# Side-chain edits in a minibinder against a DUF4065 protein

The target is a bacterial DUF4065 domain-containing protein.

Target sequence: MKALYVAKYILAKCTNDGHPISNLQLQKILYYIQYEFLTKYDEPLFEDDFEAWKFGPVIPSIYYKYCAGGSLKIISNDNADEDFNDLYLNQKYVIDEIVEKQRIKYPWNLVNEVHKKNKAWDKVFSQGAGSGKIIQQKDIKENGF

Starting binder: MTETERRKIIALLRKGIARLRERLKRSDLSEEERKNTEDSLVEELAWLSYFLEEDEKAEAAAQ

Here is the predicted structure of the unmutated complex.
């Protein structure tokens, strides 16, 4: 499915739970979710590629969509329970667990976690030489964390 | 990301930074509101710095 659909679910859940998140948190949470599906289910949850940016893996179209609100918490008007029927219940369960665990972390700690040396982001970003390059799904699965 | 998308993001970040700086001039912000605004400003400045550097690299490569 499209990463934007998953992103909208995450934002709806966080708002509905009284814990809205920022664009930076959203990008890192999406990366955690994709890693989980690649490693545990041997297939991606969403088709969109991550690029290696300075502050971690980012899906550019999603960053651009939420960039106008700046670094403020993103508020959703959607209903997480009713508006996301293309996600199966077991997919929502996996997403919810990751979201609930990661959204309570300081955003720059999430950045540090994806920046680990010799992991997928670090190898692609290559101290700036690989800025904007795609982090392949196989590299996320094998070496994402 | 395209050059056009990057330039649009830079413009949006500059506007966001200006709004956050203006908000910090208010004397009626709670401690929490002020901290959240300051944290947001730091983040937007960091992103702006990154995208300006990328824009500079793209200009150099085109010459």
């Amino acid at each position: 499915m499209k990463a934007l659909y998953v992103a909208k679910y995450i934002l709806a859940k966080c708002t509905n739970d009284g814990h809205p998140i920022s664009n930076l948190q959203l990008q890192k949470i999406l990366y955690y979710i994709q890693y989980e599906f690649l490693t545990k289910y041997d297939e991606p949850l969403f088709e969109d590629d991550f690029e290696a940016w300075k502050f971690g893996p980012v899906i550019p179209s999603i960053y651009y969509k939420y960039c106008a609100g700046g670094s403020l918490k993103i508020i959703s008007n959607d209903n997480a329970d009713e508006d996301f029927n293309d996600l199966y219940l077991n997919q929502k369960y996996v997403i919810d667990e990751i979201v609930e665990k990661q959204r309570i972390k300081y955003p720059w700690n999430l950045v540090n976690e994806v920046h680990k040396k010799n992991k997928a982001w670090d190898k692609v970003f290559s101290q700036g030489a690989g800025s904007g390059k795609i982090i392949q799904q196989k590299d996320i699965k094998e070496n994402g964390f | 990301m395209t050059e056009t998308e990057r330039r649009k993001i830079i413009a949006l970040l500059r506007k966001g930074i200006a709004r956050l700086r203006e908000r910090l001039k208010r004397s009626d912000l709670s401690e929490e509101e002020r901290k959240n605004t300051e944290d947001s400003l730091v983040e937007e400045l960091a992103w702006l710095s990154y995208f300006l550097e990328e824009d500079e690299k793209a200009e150099a490569a085109a010459q």

All structures and binding effects described here come from computation, and none is an experimental observation.

## Helix 2 against target Trp108 and Trp53

The first candidate carries Glu43→Asp in the binder's second helix, where Glu43 rests against target Leu24, Ser71 and Trp108. Binding is predicted to be impaired relative to the parent, the best design so far. Asp43 hydrogen-bonds to Trp108 but loses the other two partners, suggesting that the shorter side chain cannot span the site.

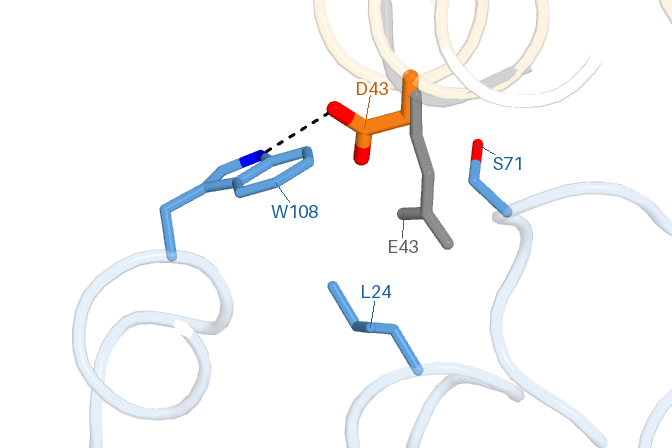
Glu43→Asp near target Leu24, Ser71 and Trp108, with the old side chain gray, the new one orange and target residues blue. Here and below, any dashes link polar atoms that lie close in one sampled model; the text counts only contacts that most of the models share.

Tyr50→Glu replaces a ring that lies against target Trp53 and Lys54 and hydrogen-bonds to Ser131. The resulting complex is likely far looser than the parent's. Glu50 keeps Trp53 and bonds to the Lys54 backbone, but the binder shifts, and its Trp47 leaves target Phe55. The ring probably helps seat the helix.

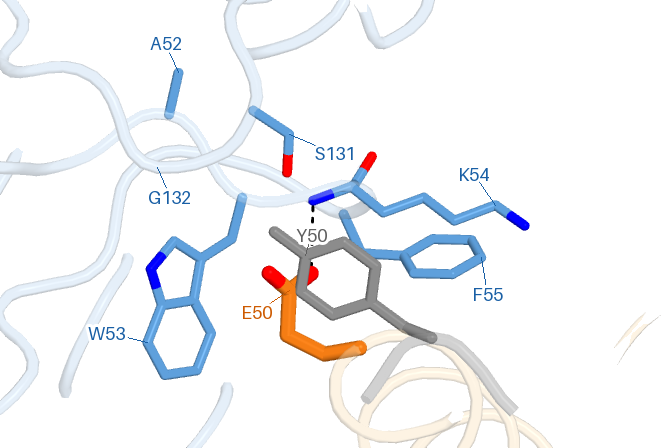
Tyr50→Glu near target Trp53, Lys54, Phe55 and Ser131.

Glu43→Pro again removes the glutamate that meets target Leu24, Ser71 and Trp108. In this variant, the modelled association is much weaker than in the parent. Pro43 only grazes Ser71. Besides lacking reach, proline has no backbone NH and may distort the helix.

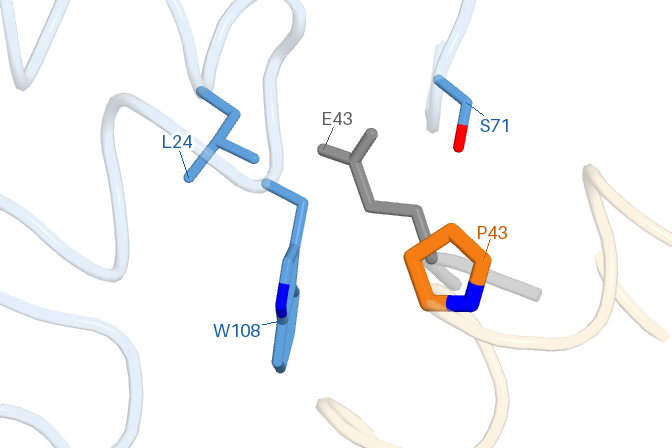
Glu43→Pro near target Leu24, Ser71 and Trp108.

Tyr50→Gln puts a neutral amide in place of the ring beside target Trp53, Lys54 and Ser131. This binder is predicted to underperform the parent. Gln50 retains the Ser131 hydrogen bond and adds one to the Lys54 backbone, yet the binder shifts as it does with glutamate. Hydrogen bonds apparently cannot replace the aromatic surface.

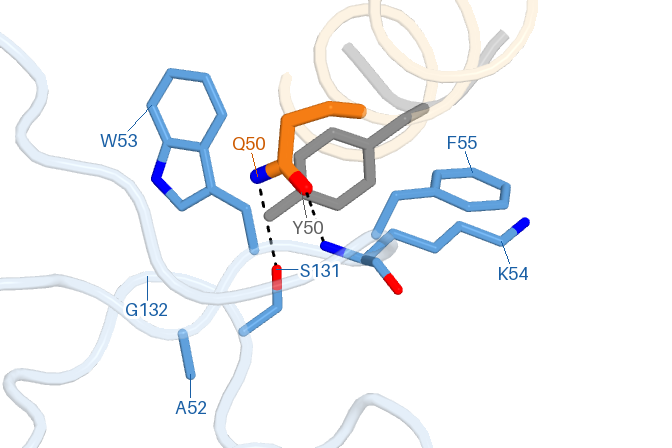
Tyr50→Gln near target Trp53, Lys54, Phe55 and Ser131.

## Around target Tyr63

Consider Ile9→Gln in helix 1, where the isoleucine sits against target Tyr63, Tyr64 and Cys67. The edit tends to worsen computed binding. Gln9 loses Tyr63, and new hydrogen bonds from binder Ser40 and Glu44 to target Ser71 do not compensate. This largely nonpolar patch probably prefers a hydrocarbon side chain.

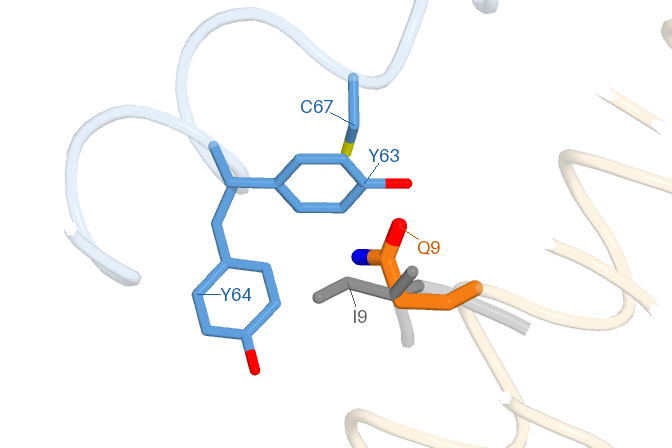
Ile9→Gln near target Tyr63, Tyr64 and Cys67.

Phe51→Tyr adds a hydroxyl to a helix 2 ring that contacts target Trp53 and Tyr63. With the parent as the baseline, it sharply lowers predicted affinity. The binder cannot be placed reliably, so no contacts explain the result, although the site may lack room for a longer ring.

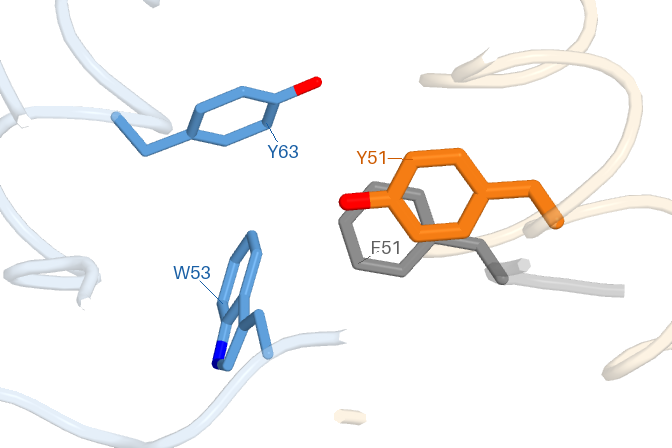
Phe51→Tyr near target Trp53 and Tyr63.

The binder is next changed by Phe51→His, which sets a smaller ring in the same spot by target Trp53 and Tyr63. Predicted binding is enhanced, and this candidate becomes the parent. His51 keeps both contacts and gains a hydrogen bond to Tyr63. The site seems to welcome a polar group held within a compact ring.

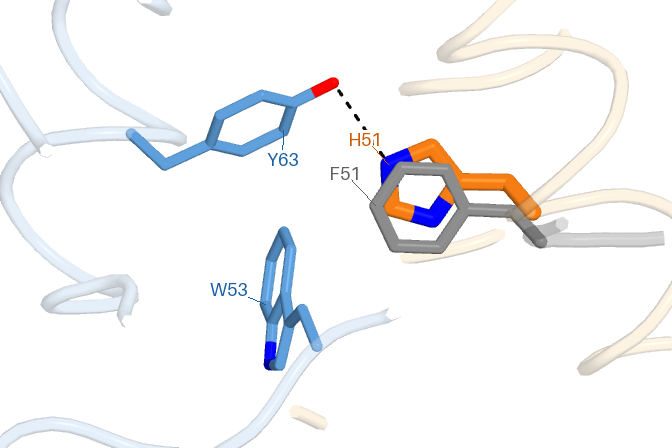
Phe51→His near target Trp53 and Tyr63.

## Along the binding face of helix 2

Ser40→Asp/Glu43→Lys alters neighboring turns of the helix. In the parent, Ser40 hydrogen-bonds to the backbone of target Ser71, while Glu43 bonds to Ser22 and touches Leu24 and Trp108. The new complex is likely much looser. Asp40 touches Ser71 without the hydrogen bond, and Lys43 merely brushes Ser71 and Pro107. The lost bonds are a plausible cause, but the two edits cannot be separated.

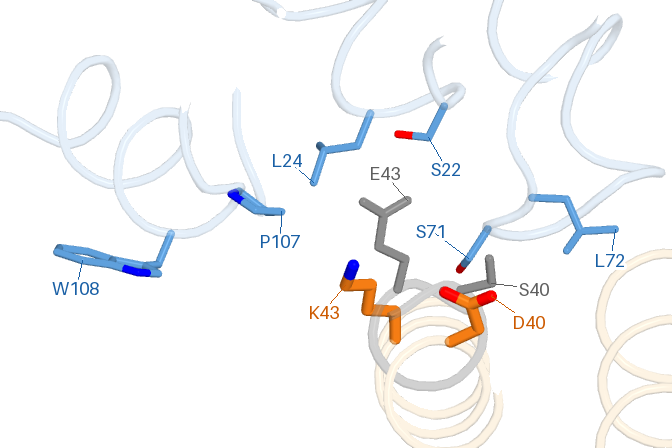
Ser40→Asp/Glu43→Lys near target Ser22, Leu24, Ser71 and Trp108.

Tyr50→Glu returns, now alongside His51, in a parent whose tyrosine still meets target Trp53, Lys54 and Ser131. The modelled association is far weaker in this variant. Glu50 bonds to the backbone of Lys54 and Phe55, but the binder shifts and its Ile9 leaves target Tyr63 and Tyr64. The ring again appears to hold the whole binder in position.

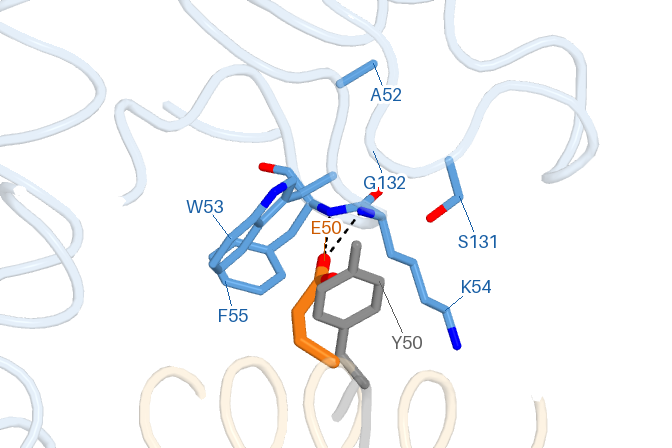
Tyr50→Glu near target Trp53, Lys54, Phe55 and Ser131.

Ile9→Lys/Trp47→Arg introduces positive charges on both helices. Ile9 touches target Tyr63 and Tyr64, and Trp47 nestles among Leu24, Trp53, Phe55 and Tyr63. This binder is predicted to fall far short of the parent, and no dependable binding mode emerges. Burying charge among these nonpolar and aromatic residues is probably costly, though neither edit is tested alone.

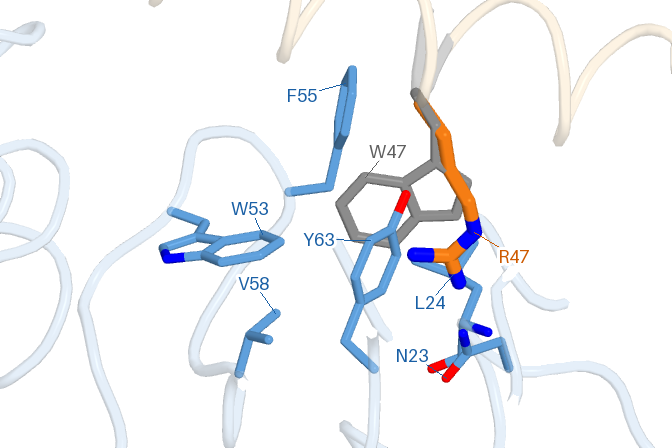
Trp47→Arg, overlaid on the parent's pose, near target Leu24, Trp53, Phe55 and Tyr63.

## The target loop from Gly70 to Lys73

Consider Glu44→Gly, which removes a helix 2 side chain that contacts target Gly70 and hydrogen-bonds to the Ser71 backbone. It tends to improve computed binding and is carried forward. Gly44 bonds to Ser71 through its own backbone. Glycine usually destabilizes a helix, but here it may let the target loop approach without crowding or burial of a charge.

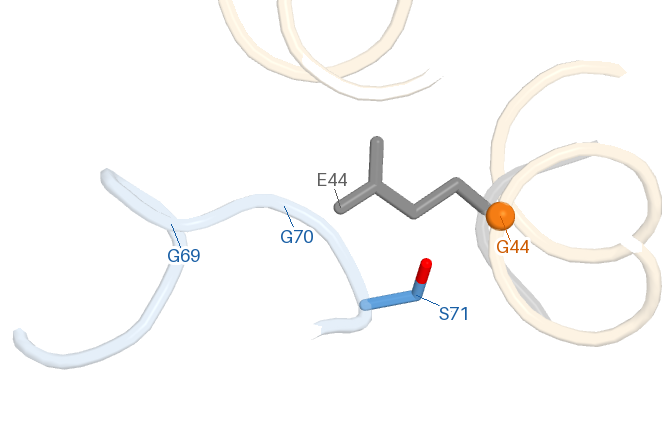
Glu44→Gly near target Gly69, Gly70 and Ser71.

Leu12→Ala/Ser40→Gln shortens a helix 1 residue touching target Cys67 and Ala68, and lengthens one whose backbone bonds to Ser71. Against the parent, the pair raises predicted affinity, and both edits are kept. Ala12 retains Ala68. Gln40 preserves the Ser71 bond, extends along Leu72 and Lys73, and hydrogen-bonds to the Lys73 backbone.

Elsewhere, binder Tyr50 gains target Phe55, while binder Tyr50 and Glu54 lose their bonds to target Ser131. The wider hold on the loop may explain the gain, but the credit belongs to the pair.

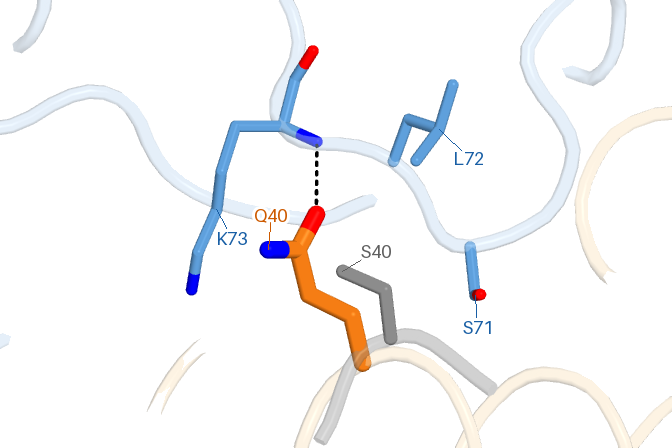
Ser40→Gln near target Ser71, Leu72 and Lys73.

## Contacts across both helices

The binder is changed by Leu13→Phe/Glu43→Asp. Leu13 touches target Gly70, and Glu43 bonds to Ser22 while contacting Leu24, Ser71 and Trp108. What follows in the model is impaired binding. Phe13 adds a contact with Ser71, but Asp43 hardly reaches the glutamate's partners, and binder Glu5 and Lys8 lose target Tyr64. This agrees with the result for aspartate alone and leaves the effect of Phe13 unresolved.

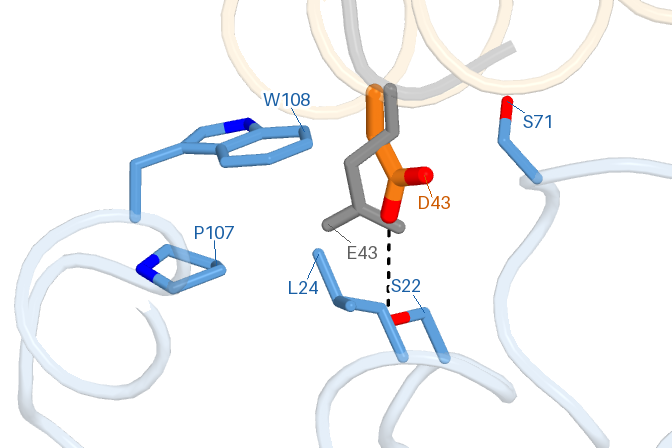
Glu43→Asp near target Ser22, Leu24, Ser71 and Trp108.

Ile9→Glu/Asp39→Tyr replaces the isoleucine at target Tyr63, Tyr64 and Cys67, along with an aspartate that just skims Tyr106. The complex is likely far looser than the parent's, and its geometry is too uncertain to interpret. A charge at position 9 may be responsible, in line with the earlier polar replacements, but Tyr39 could also contribute.

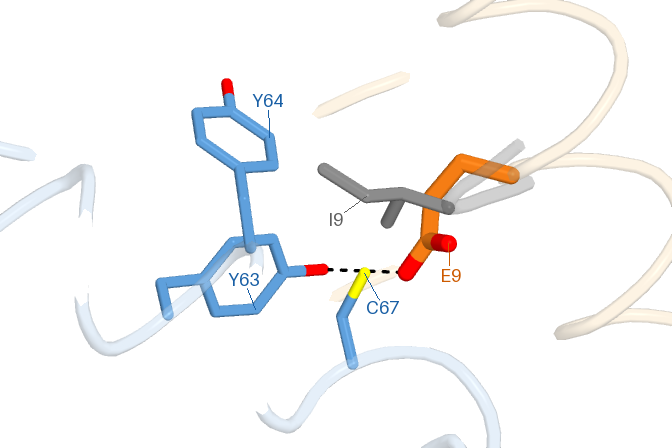
Ile9→Glu near target Tyr63, Tyr64 and Cys67.

Gln40→Thr shortens the residue that runs along target Leu72 and Lys73 and bonds to Ser71 and Lys73. In this variant, the predicted association is much weaker than in the parent. Thr40 keeps Ser71 and Leu72 but loses Lys73 entirely. This single edit suggests that glutamine's reach matters, although threonine's branching also suits a helix poorly.

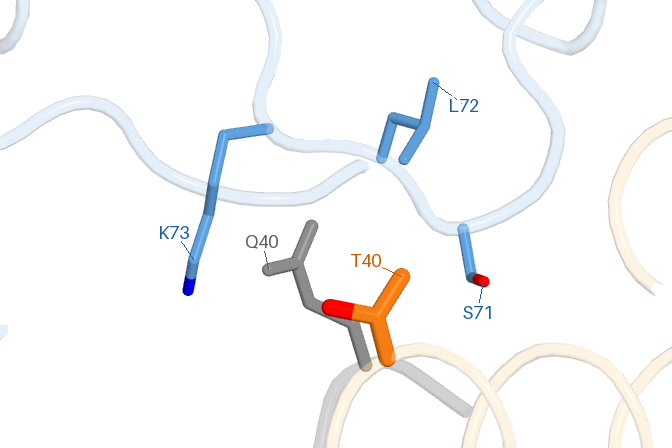
Gln40→Thr near target Ser71, Leu72 and Lys73.

Glu5→Pro/Gln40→Lys changes a helix 1 residue resting on target Tyr64 and the glutamine that holds the Ser71–Lys73 stretch. This binder is expected to underperform the parent by a wide margin, and its placement is unresolved. Proline may disturb helix 1, or Lys40 may be repelled by target Lys73.

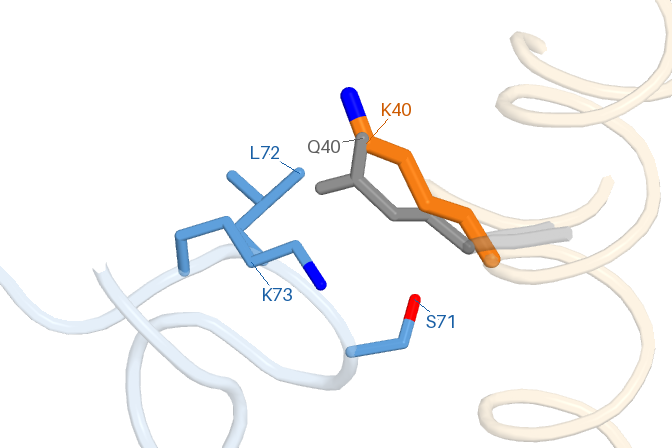
Gln40→Lys near target Ser71, Leu72 and Lys73.

Consider Ala12→Leu/Glu43→Arg, which restores bulk beside target Ala68 and reverses the charge that meets Ser22, Leu24, Ser71 and Trp108. The pair tends to worsen computed binding severely, leaving no trustworthy arrangement of the complex. Arginine is the likelier cause, since earlier parents accommodate Leu12 and every candidate that replaces Glu43 fares worse, but it is not isolated here.

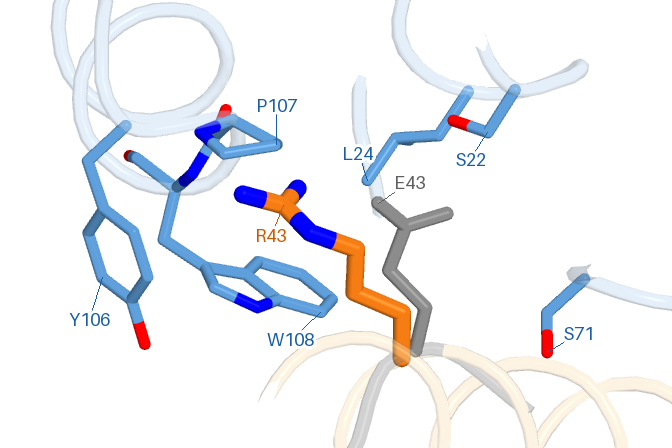
Glu43→Arg, overlaid on the parent's pose, near target Ser22, Leu24, Ser71 and Trp108.

## The interface as a whole

The best design carries Leu12→Ala/Ser40→Gln/Glu44→Gly/Phe51→His. It is predicted to bind far better than the starting binder, and its interface is modelled with confidence.

Final binder: MTETERRKIIAALRKGIARLRERLKRSDLSEEERKNTEDQLVEGLAWLSYHLEEDEKAEAAAQ

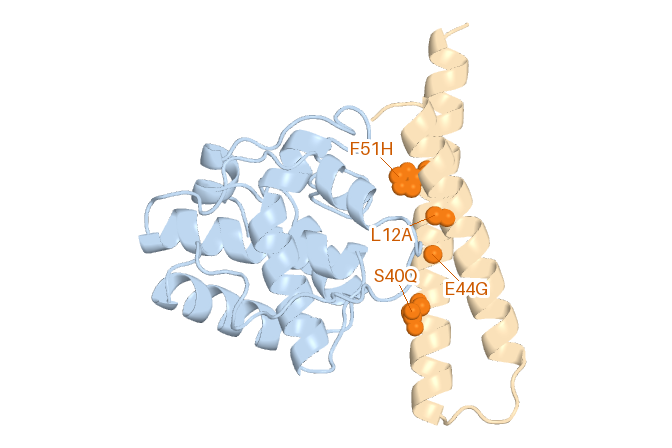
The final complex, with the target pale blue, the binder pale orange and side chains that differ from the start as orange spheres.

The predictions favor aromatic and nonpolar side chains against the target's Trp53, Phe55, Tyr63 and Tyr64. On the binder, that means Ile9, Trp47 and Tyr50, with a compact, hydrogen-bonding histidine at 51. The support for Trp47 rests on its contacts and on a paired edit.

Beside these, the predictions favor polar side chains with enough reach: Glu43 toward target Ser22, Leu24 and Trp108, and Gln40 toward the Lys73 backbone. Glycine is preferred over glutamate at 44, next to target Gly70 and Ser71. Alanine at 12 is compatible, though its own contribution is unknown.

The models disfavor polar or charged residues at 9, glutamate or glutamine at 50, tyrosine at 51, threonine at 40, and aspartate or proline at 43. Positive charges at 40, 43 and 47 are also best avoided, although they appear only in paired edits. Added hydrogen bonds do not rescue predicted binding in the candidates that give up the close fit of Ile9, Glu43 or Tyr50.